Student: The target is a pentapeptide repeat-containing protein from the Burkholderia cepacia complex.

Target sequence: MVLSNSNGVARMTKTTVIRRIGTNETVLSVENEIDSQSALTADIQRSRMLADAIQRAASSGVDFRSADFSNLDLRGLNLTGLDLRGADLSGSVLDSTLLTFANLADANLCGIRMVSGSLAHANLRGANLIGARISLTDMTGALFWPFDDERKSAGGKR

Starting minibinder: DDIIDELDEVAEEFIEENADEAEEAVEGSEYLQPFVARDSETGELFVQLLLRDDETGELRAARFDM

Predicted complex (target, then binder):
């Protein structure tokens, strides 16, 4: 946290960094200027700035492999088609987030919350979903290991 | 009330009502958790059951149409 001050008004500038697990390479860096006169708390302001930065990076095709996205508020993002192999999303909130066609192979999704999002056609092979709370999420064609649709399902449909 | 708690309960009740089919799907695997999912191709809801294969440790899933 780096403080910068202009006479009697403390303005906190804090850099939030998303790094790759293992290499510690910076994937994304956001400089947050917290508005002390805002009705929003500093934590909410940082979360929204980070989410906006993640969305911009995603739209630019940034490689998110092994990115540490744990314990973040990632609601309402469009992460369609992204490469998130090995990413750590554990404990994050993904309500209304689109991960359609995303590659989440070997990703850590433990303890996520995801309501009304999409994992349609996402690659979930090797992903860890222990403790995940997922509901009303589009799961059309999501890939697990092995795909066992025709074996014992009463509905048997895709 | 958190809507996800209600939806998790719906999925659990559905699995209980379809226990024979669920028991077959769980064979050889550890039961993790069911949840209510959407199928964007049909517009319908279904229950997805997540499982972990006892032999390989890999994530599996079974689908039950509601």
């Amino acid at each position: 946290m780096v403080l910068s001050n202009s006479n009697g008004v403390a303005r906190m500038t804090k850099t939030t960094v998303i790094r790759r697990i293992g290499t510690n390479e910076t994937v994304l860096s956001v400089e947050n200027e917290i508005d002390s006169q805002s009705a929003l708390t500093a934590d909410i302001q940082r979360s929204r700035m980070l989410a906006d930065a993640i969305q911009r990076a995603a739209s630019s095709g940034v490689d998110f492999r092994s990115a540490d996205f744990s314990n973040l508020d990632l609601r309402g993002l469009n992460l369609t088609g992204l490469d998130l192999r090995g990413a750590d999303l554990s404990g994050s909130v993904l309500d209304s987030t689109l991960l359609t066609f995303a590659n989440l192979a070997d990703a850590n999704l433990c303890g996520i919350r995801m309501v009304s999002g999409s994992l349609a056609h996402a690659n979930l092979r090797g992903a860890n979903l222990i403790g995940a709370r997922i509901s009303l999420t589009d799961m059309t064609g999501a890939l697990f290991w092995p795909f066992d649709d025709e074996r014992k399902s009463a509905g048997g449909k895709r | 009330d958190d809507i996800i708690d209600e939806l998790d309960e719906v999925a659990e009740e559905f699995i209980e009502e379809n226990a024979d089919e669920a028991e077959e799907a769980v064979e050889g695997s550890e039961y993790l958790q069911p949840f209510v999912a959407r199928d964007s191709e049909t517009g319908e809801l279904f229950v997805q059951l997540l499982l972990r294969d006892d032999e390989t440790g890999e994530l599996r899933a079974a689908r039950f149409d509601m």

Tutor: All the structures and outcomes here are computed predictions, not laboratory measurements.

Student: The first trial is L45F, in the binder's strand 2. What happens?

Tutor: The modelled interaction gets weaker, so L45 stays. Both side chains rest against target L136, and the larger ring finds no new partner. Leucine's shape may simply fit better.

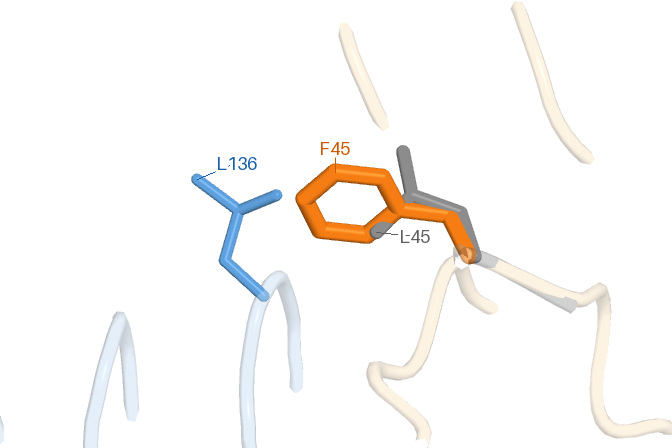
L45F beside target L136, with the old side chain gray, the new one orange and target residues blue. In every panel, a dashed line is a polar contact in that particular model; the description keeps to bonds found in a majority of the models.

Student: What about L7M/D8E, in helix 1?

Tutor: The pair is computed to be favorable and enters the working design. M7 packs against target S135 and L136 as leucine did, and E8 keeps the salt bridge to target R133. Longer, more flexible side chains may reach these partners more comfortably, though neither edit can be credited alone.

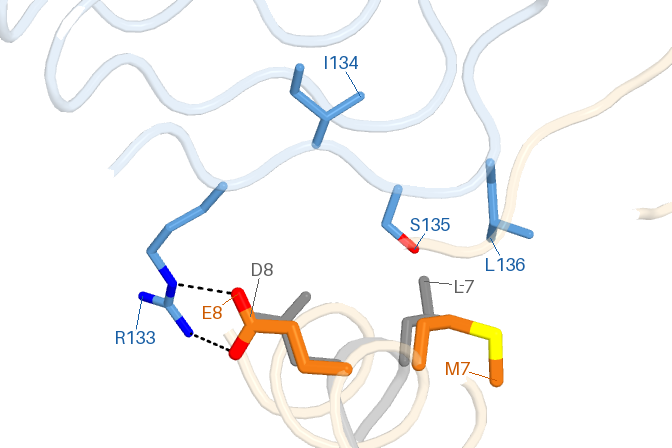
L7M/D8E with target R133, S135 and L136.

Student: And I4V/M7N, with Q48H in strand 2?

Tutor: The modelled interaction gets much weaker, with no reliable placement of the binder. I4 had lain against target R113, V115 and R133, M7 against S135 and L136, and Q48 against F144. Shrinking one nonpolar side chain and making another polar plausibly undermines the helix's packing, but histidine could also be responsible.

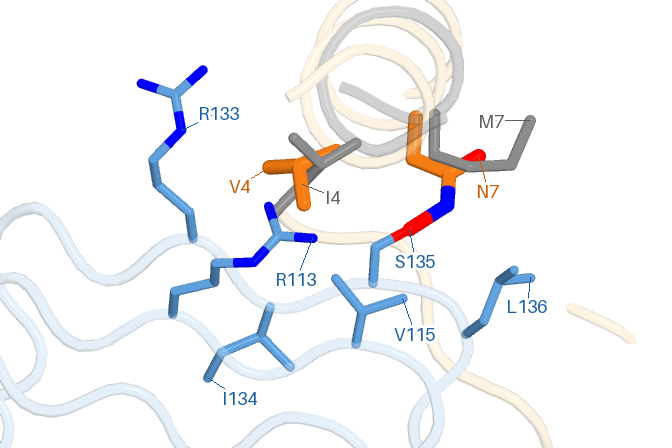
I4V/M7N with target R113, V115, R133, S135 and L136.

Student: How does R63M fare, in strand 3?

Tutor: It is computed to be strongly unfavorable, leaving the binding arrangement uncertain. R63 packed against target R151 despite their like charges, and made backbone hydrogen bonds with target E150 and K152. Methionine removes the repulsion and could keep those bonds, so the contacts don't explain this.

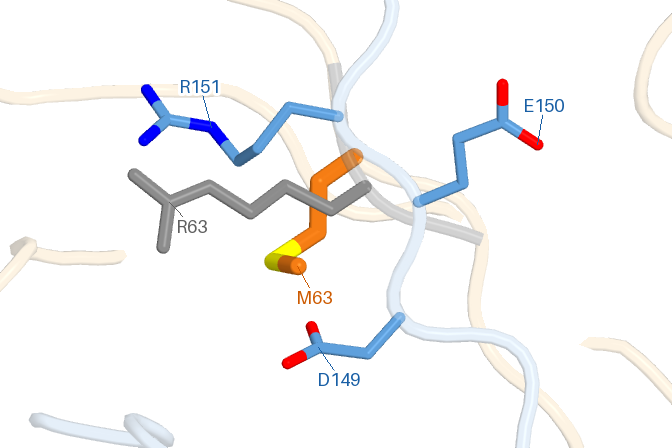
R63M near target E150 and R151.

Student: What does L59Q do, in the same strand?

Tutor: It makes the modelled interaction stronger and is kept. Leucine packed against target L129 and F144 and paired its backbone with W145. Glutamine instead hydrogen-bonds to the backbone of target A127 and L129, while touching N128 and L129. Its amide seems suited to this loop's exposed backbone. Binder F46 also gains contact with target M139.

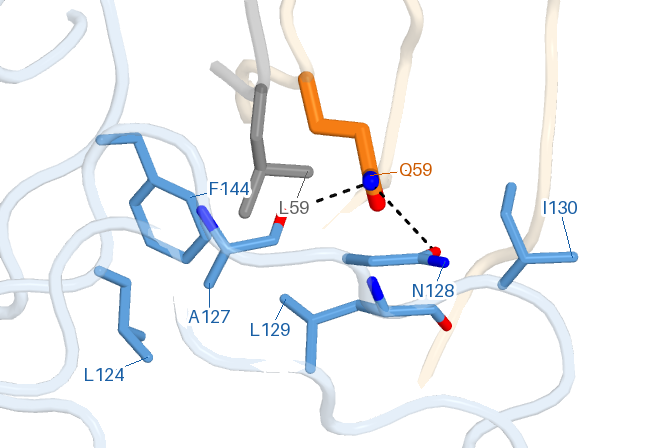
L59Q with target A127, N128, L129 and F144.

Student: Suppose we make F35Y, in strand 1.

Tutor: That is computed to be unfavorable. The ring still meets target I134 and M139, but binder F14 leaves target A154, and binder R38 loses a hydrogen bond to target G117. The added hydroxyl may sit poorly among nonpolar neighbours.

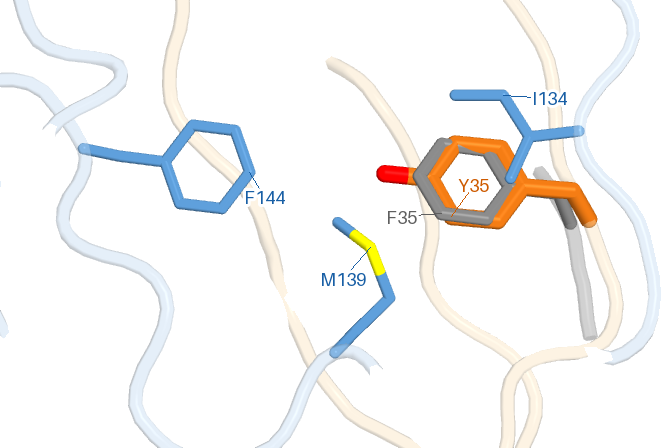
F35Y with target I134, M139 and F144.

Student: And L51A, in strand 2?

Tutor: The modelled interaction weakens. Neither residue touches the target consistently, and nearby contacts shift only modestly. Removing most of the leucine might loosen the binder's own core.

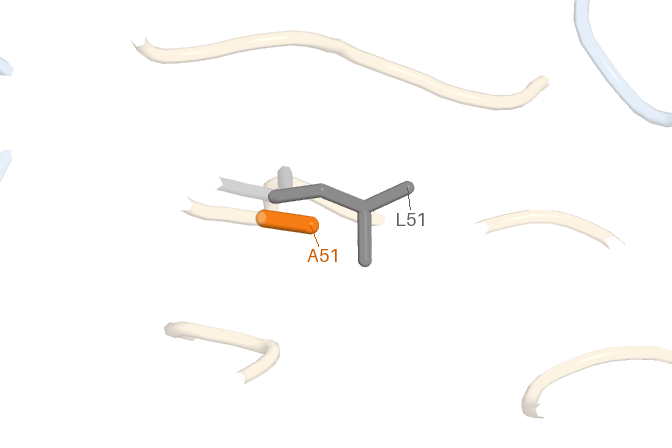
L51A, with no target residue close enough to draw.

Student: What about D53E/R60Q, in strands 2 and 3?

Tutor: The computed effect is highly unfavorable. Position 53 has no stable contact either way. R60 only grazed target F144 and W145, whereas Q60 hydrogen-bonds to the backbone of P146 and packs against F147. But the binder shifts, and its Q33 and R38 lose hydrogen bonds to target A132 and G117, perhaps outweighing the local gain.

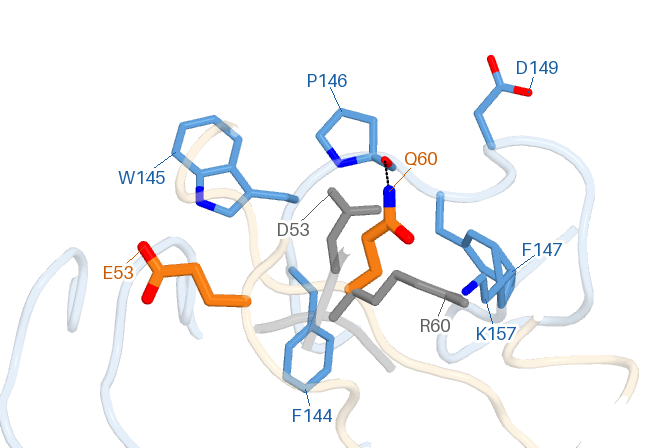
D53E/R60Q with target F144, W145, P146 and F147.

Student: How about E24D, in helix 2, with R63L?

Tutor: The modelled interaction gets far weaker, and no dependable pose emerges. E24 had no lasting target contact, while R63 lay against target R151 and bonded to the K152 backbone. Both nonpolar replacements of R63 coincide with a lost pose, suggesting arginine matters, although E24D may contribute here.

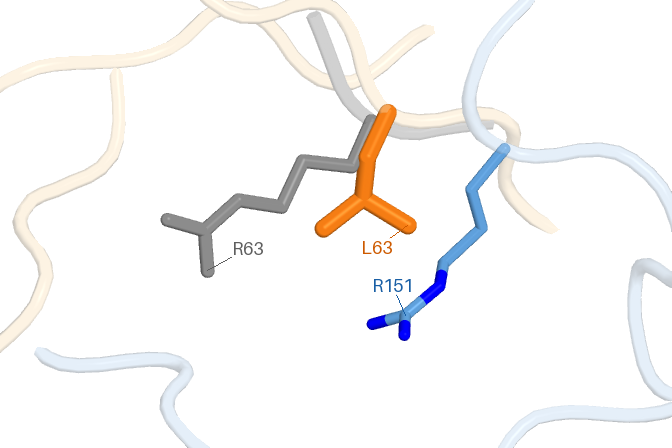
R63L beside target R151.

Student: What comes of D1Q/F46Y/E58R, at the N-terminus and in strands 2 and 3?

Tutor: The modelled interaction strengthens, and all three join the working design. Position 1 stays free, Y46 only brushes target M139 where phenylalanine packed, and R58 lies against target W145 as glutamate did. The binder shifts, so its Q33 bonds to the target L129 backbone and its F35 adds L129 and A132, though R38 loses two hydrogen bonds. Arginine can stack favorably on tryptophan, but no edit is isolated here.

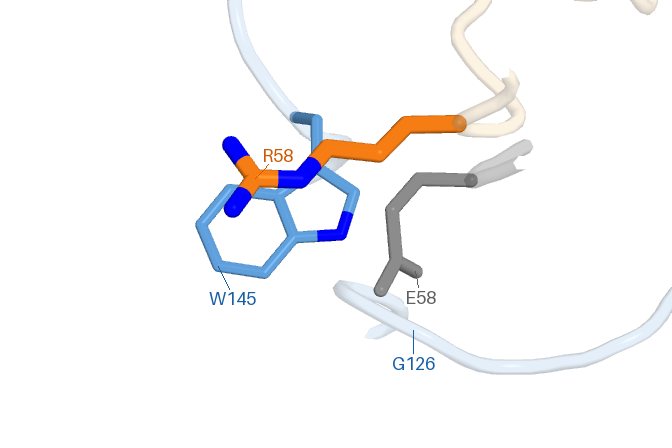
E58R with target G126 and W145.

Student: And F35I/Q59M?

Tutor: Together they are computed to be very unfavorable. F35 touched target L129, A132, I134 and M139, but isoleucine reaches only I134. M59 restores leucine-like contacts while giving up glutamine's hydrogen bonds to target N128 and L129. Binder Q33 loses two bonds as well, so the hold on that loop apparently loosens.

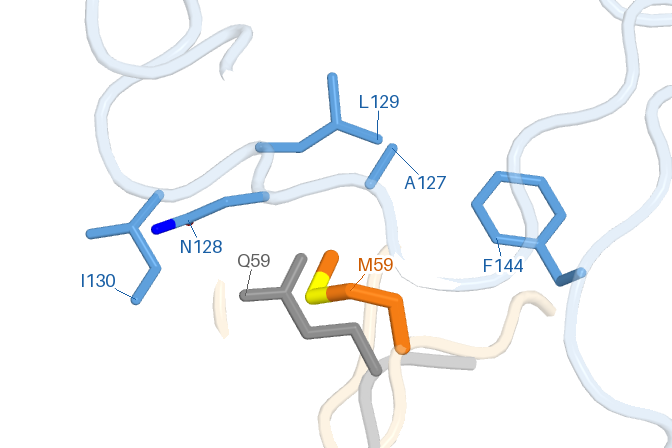
Q59M with target N128, L129 and F144.

Student: What happens with V36W, in strand 1?

Tutor: The modelled interaction gets much weaker. Tryptophan keeps valine's backbone bonds to target I134 and L136 and its contact with S135. However, binder I4 loses target R113 and binder M7 loses target S135, suggesting that the bulky ring crowds helix 1.

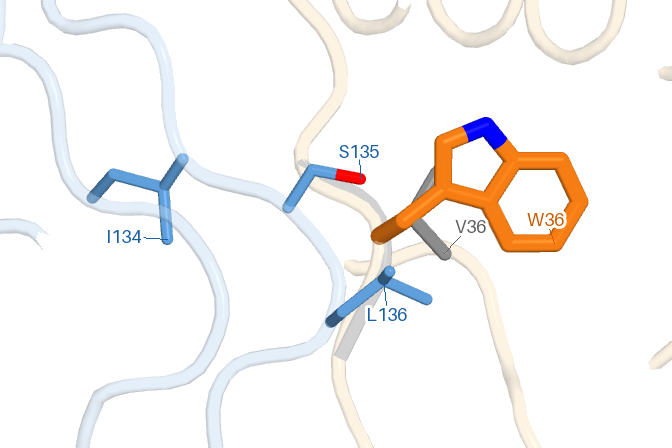
V36W with target I134, S135 and L136.

Student: And T42E, in the loop after that strand?

Tutor: It is computed to be unfavorable. Neither residue holds a target contact, and binder R38, E41 and Y46 actually gain contacts with target M139 or T140. The contacts leave this outcome unexplained.

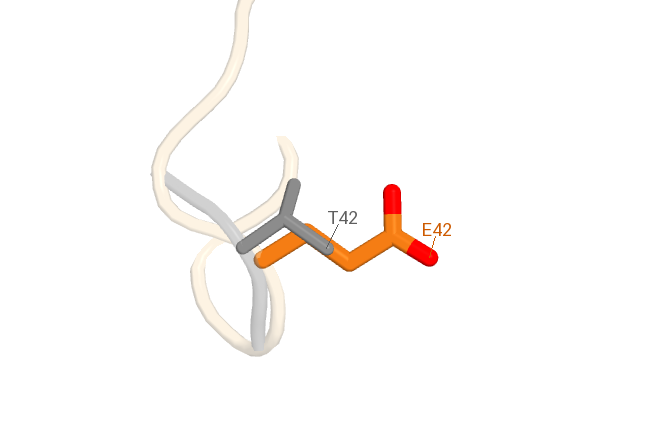
T42E, with no target residue near enough to show.

Student: What does F35Y do in the current working design?

Tutor: Here the modelled interaction becomes far weaker. Of phenylalanine's four target partners, tyrosine keeps only I134, and binder V36 loses its backbone bond to that residue. The site seems to have little room for a hydroxyl.

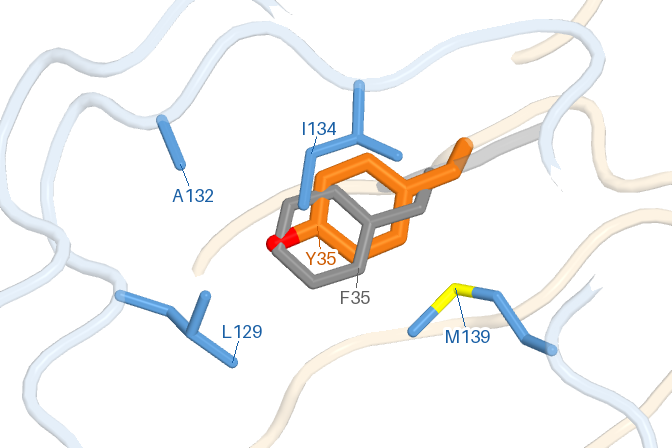
F35Y with target L129, A132, I134 and M139.

Student: How about Q33D in strand 1, with D2H/E55K in loops?

Tutor: The combination is computed to be sharply unfavorable, and the binder shifts. D2 and E55 lose their salt bridges to target R113 and R151. Q33 had hydrogen-bonded to the backbone of target L129, G131 and A132, but aspartate, shorter and lacking an amide donor, scarcely reaches the loop. Any of these losses could matter.

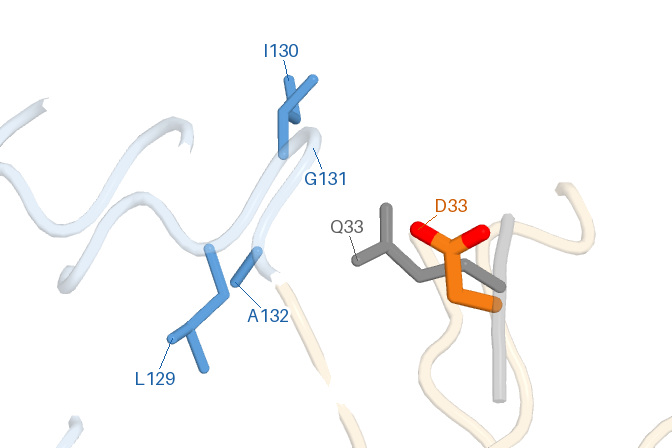
Q33D with target L129, I130, G131 and A132.

Student: And V26I/E44K/F64L, in helix 2 and strands 2 and 3?

Tutor: The modelled interaction gets stronger, and all three are carried forward. None contacts the target steadily, before or after. Binder E27 and E41 now touch target K152 and T140, and binder R38 pairs its backbone with target M139. The benefit is presumably indirect, through the binder's own packing or charge.

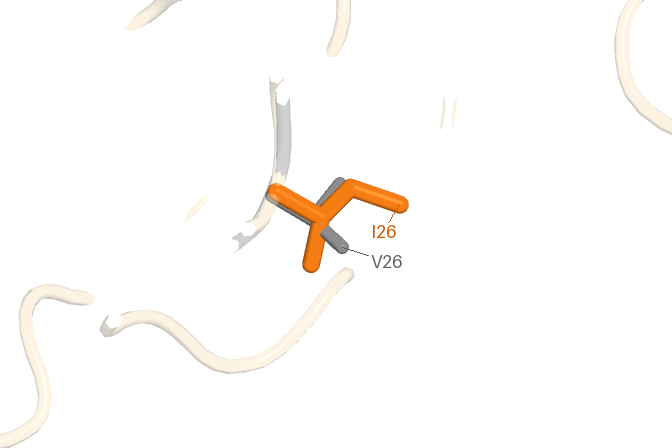
V26I, with no target residue within drawing distance.

Student: What about reversing an earlier edit with Y46F?

Tutor: The modelled interaction is essentially unchanged, so Y46 stays. Phenylalanine packs against target M139, which tyrosine only skimmed, but binder V36 loses its backbone bond to target I134. Either ring seems acceptable.

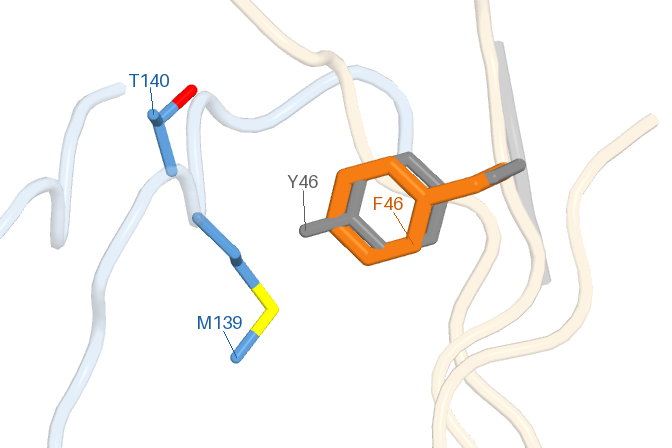
Y46F with target M139 and T140.

Student: Which design is best overall?

Tutor: The one carrying D1Q/L7M/D8E/V26I/E44K/F46Y/E58R/L59Q/F64L. Its modelled interaction is far stronger than the starting design's, and its interface is confidently predicted.

Final sequence: QDIIDEMEEVAEEFIEENADEAEEAIEGSEYLQPFVARDSETGKLYVQLLLRDDETGRQRAARLDM

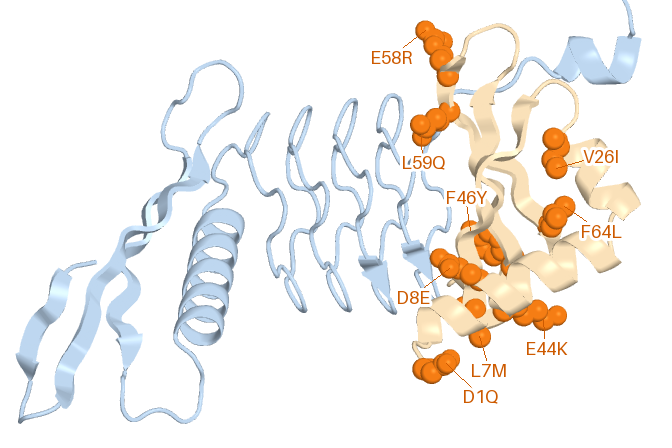
The final complex, target pale blue and binder pale orange, with side chains that differ from the start as orange spheres.

Student: So what does this target want from a binder?

Tutor: The predictions favor a strand whose V36 and R38 pair with the target backbone between I134 and M139, with S40 hydrogen-bonding to target D138 and T140. They favor phenylalanine at binder position 35, against target L129, A132, I134 and M139, and glutamines at 33 and 59 to bond with that loop's backbone.

Nonpolar binder residues I4, M7 and L45 cover the patch around target V115, S135 and L136. Acidic side chains meet the target's arginines: D2 at R113, D5 and E8 at R133, and D53 and E55 at R151.

The predictions argue against tyrosine at 35, extra bulk at 36 or 45, nonpolar replacements for R63, and trimming L51, even though it makes no steady contact with the target.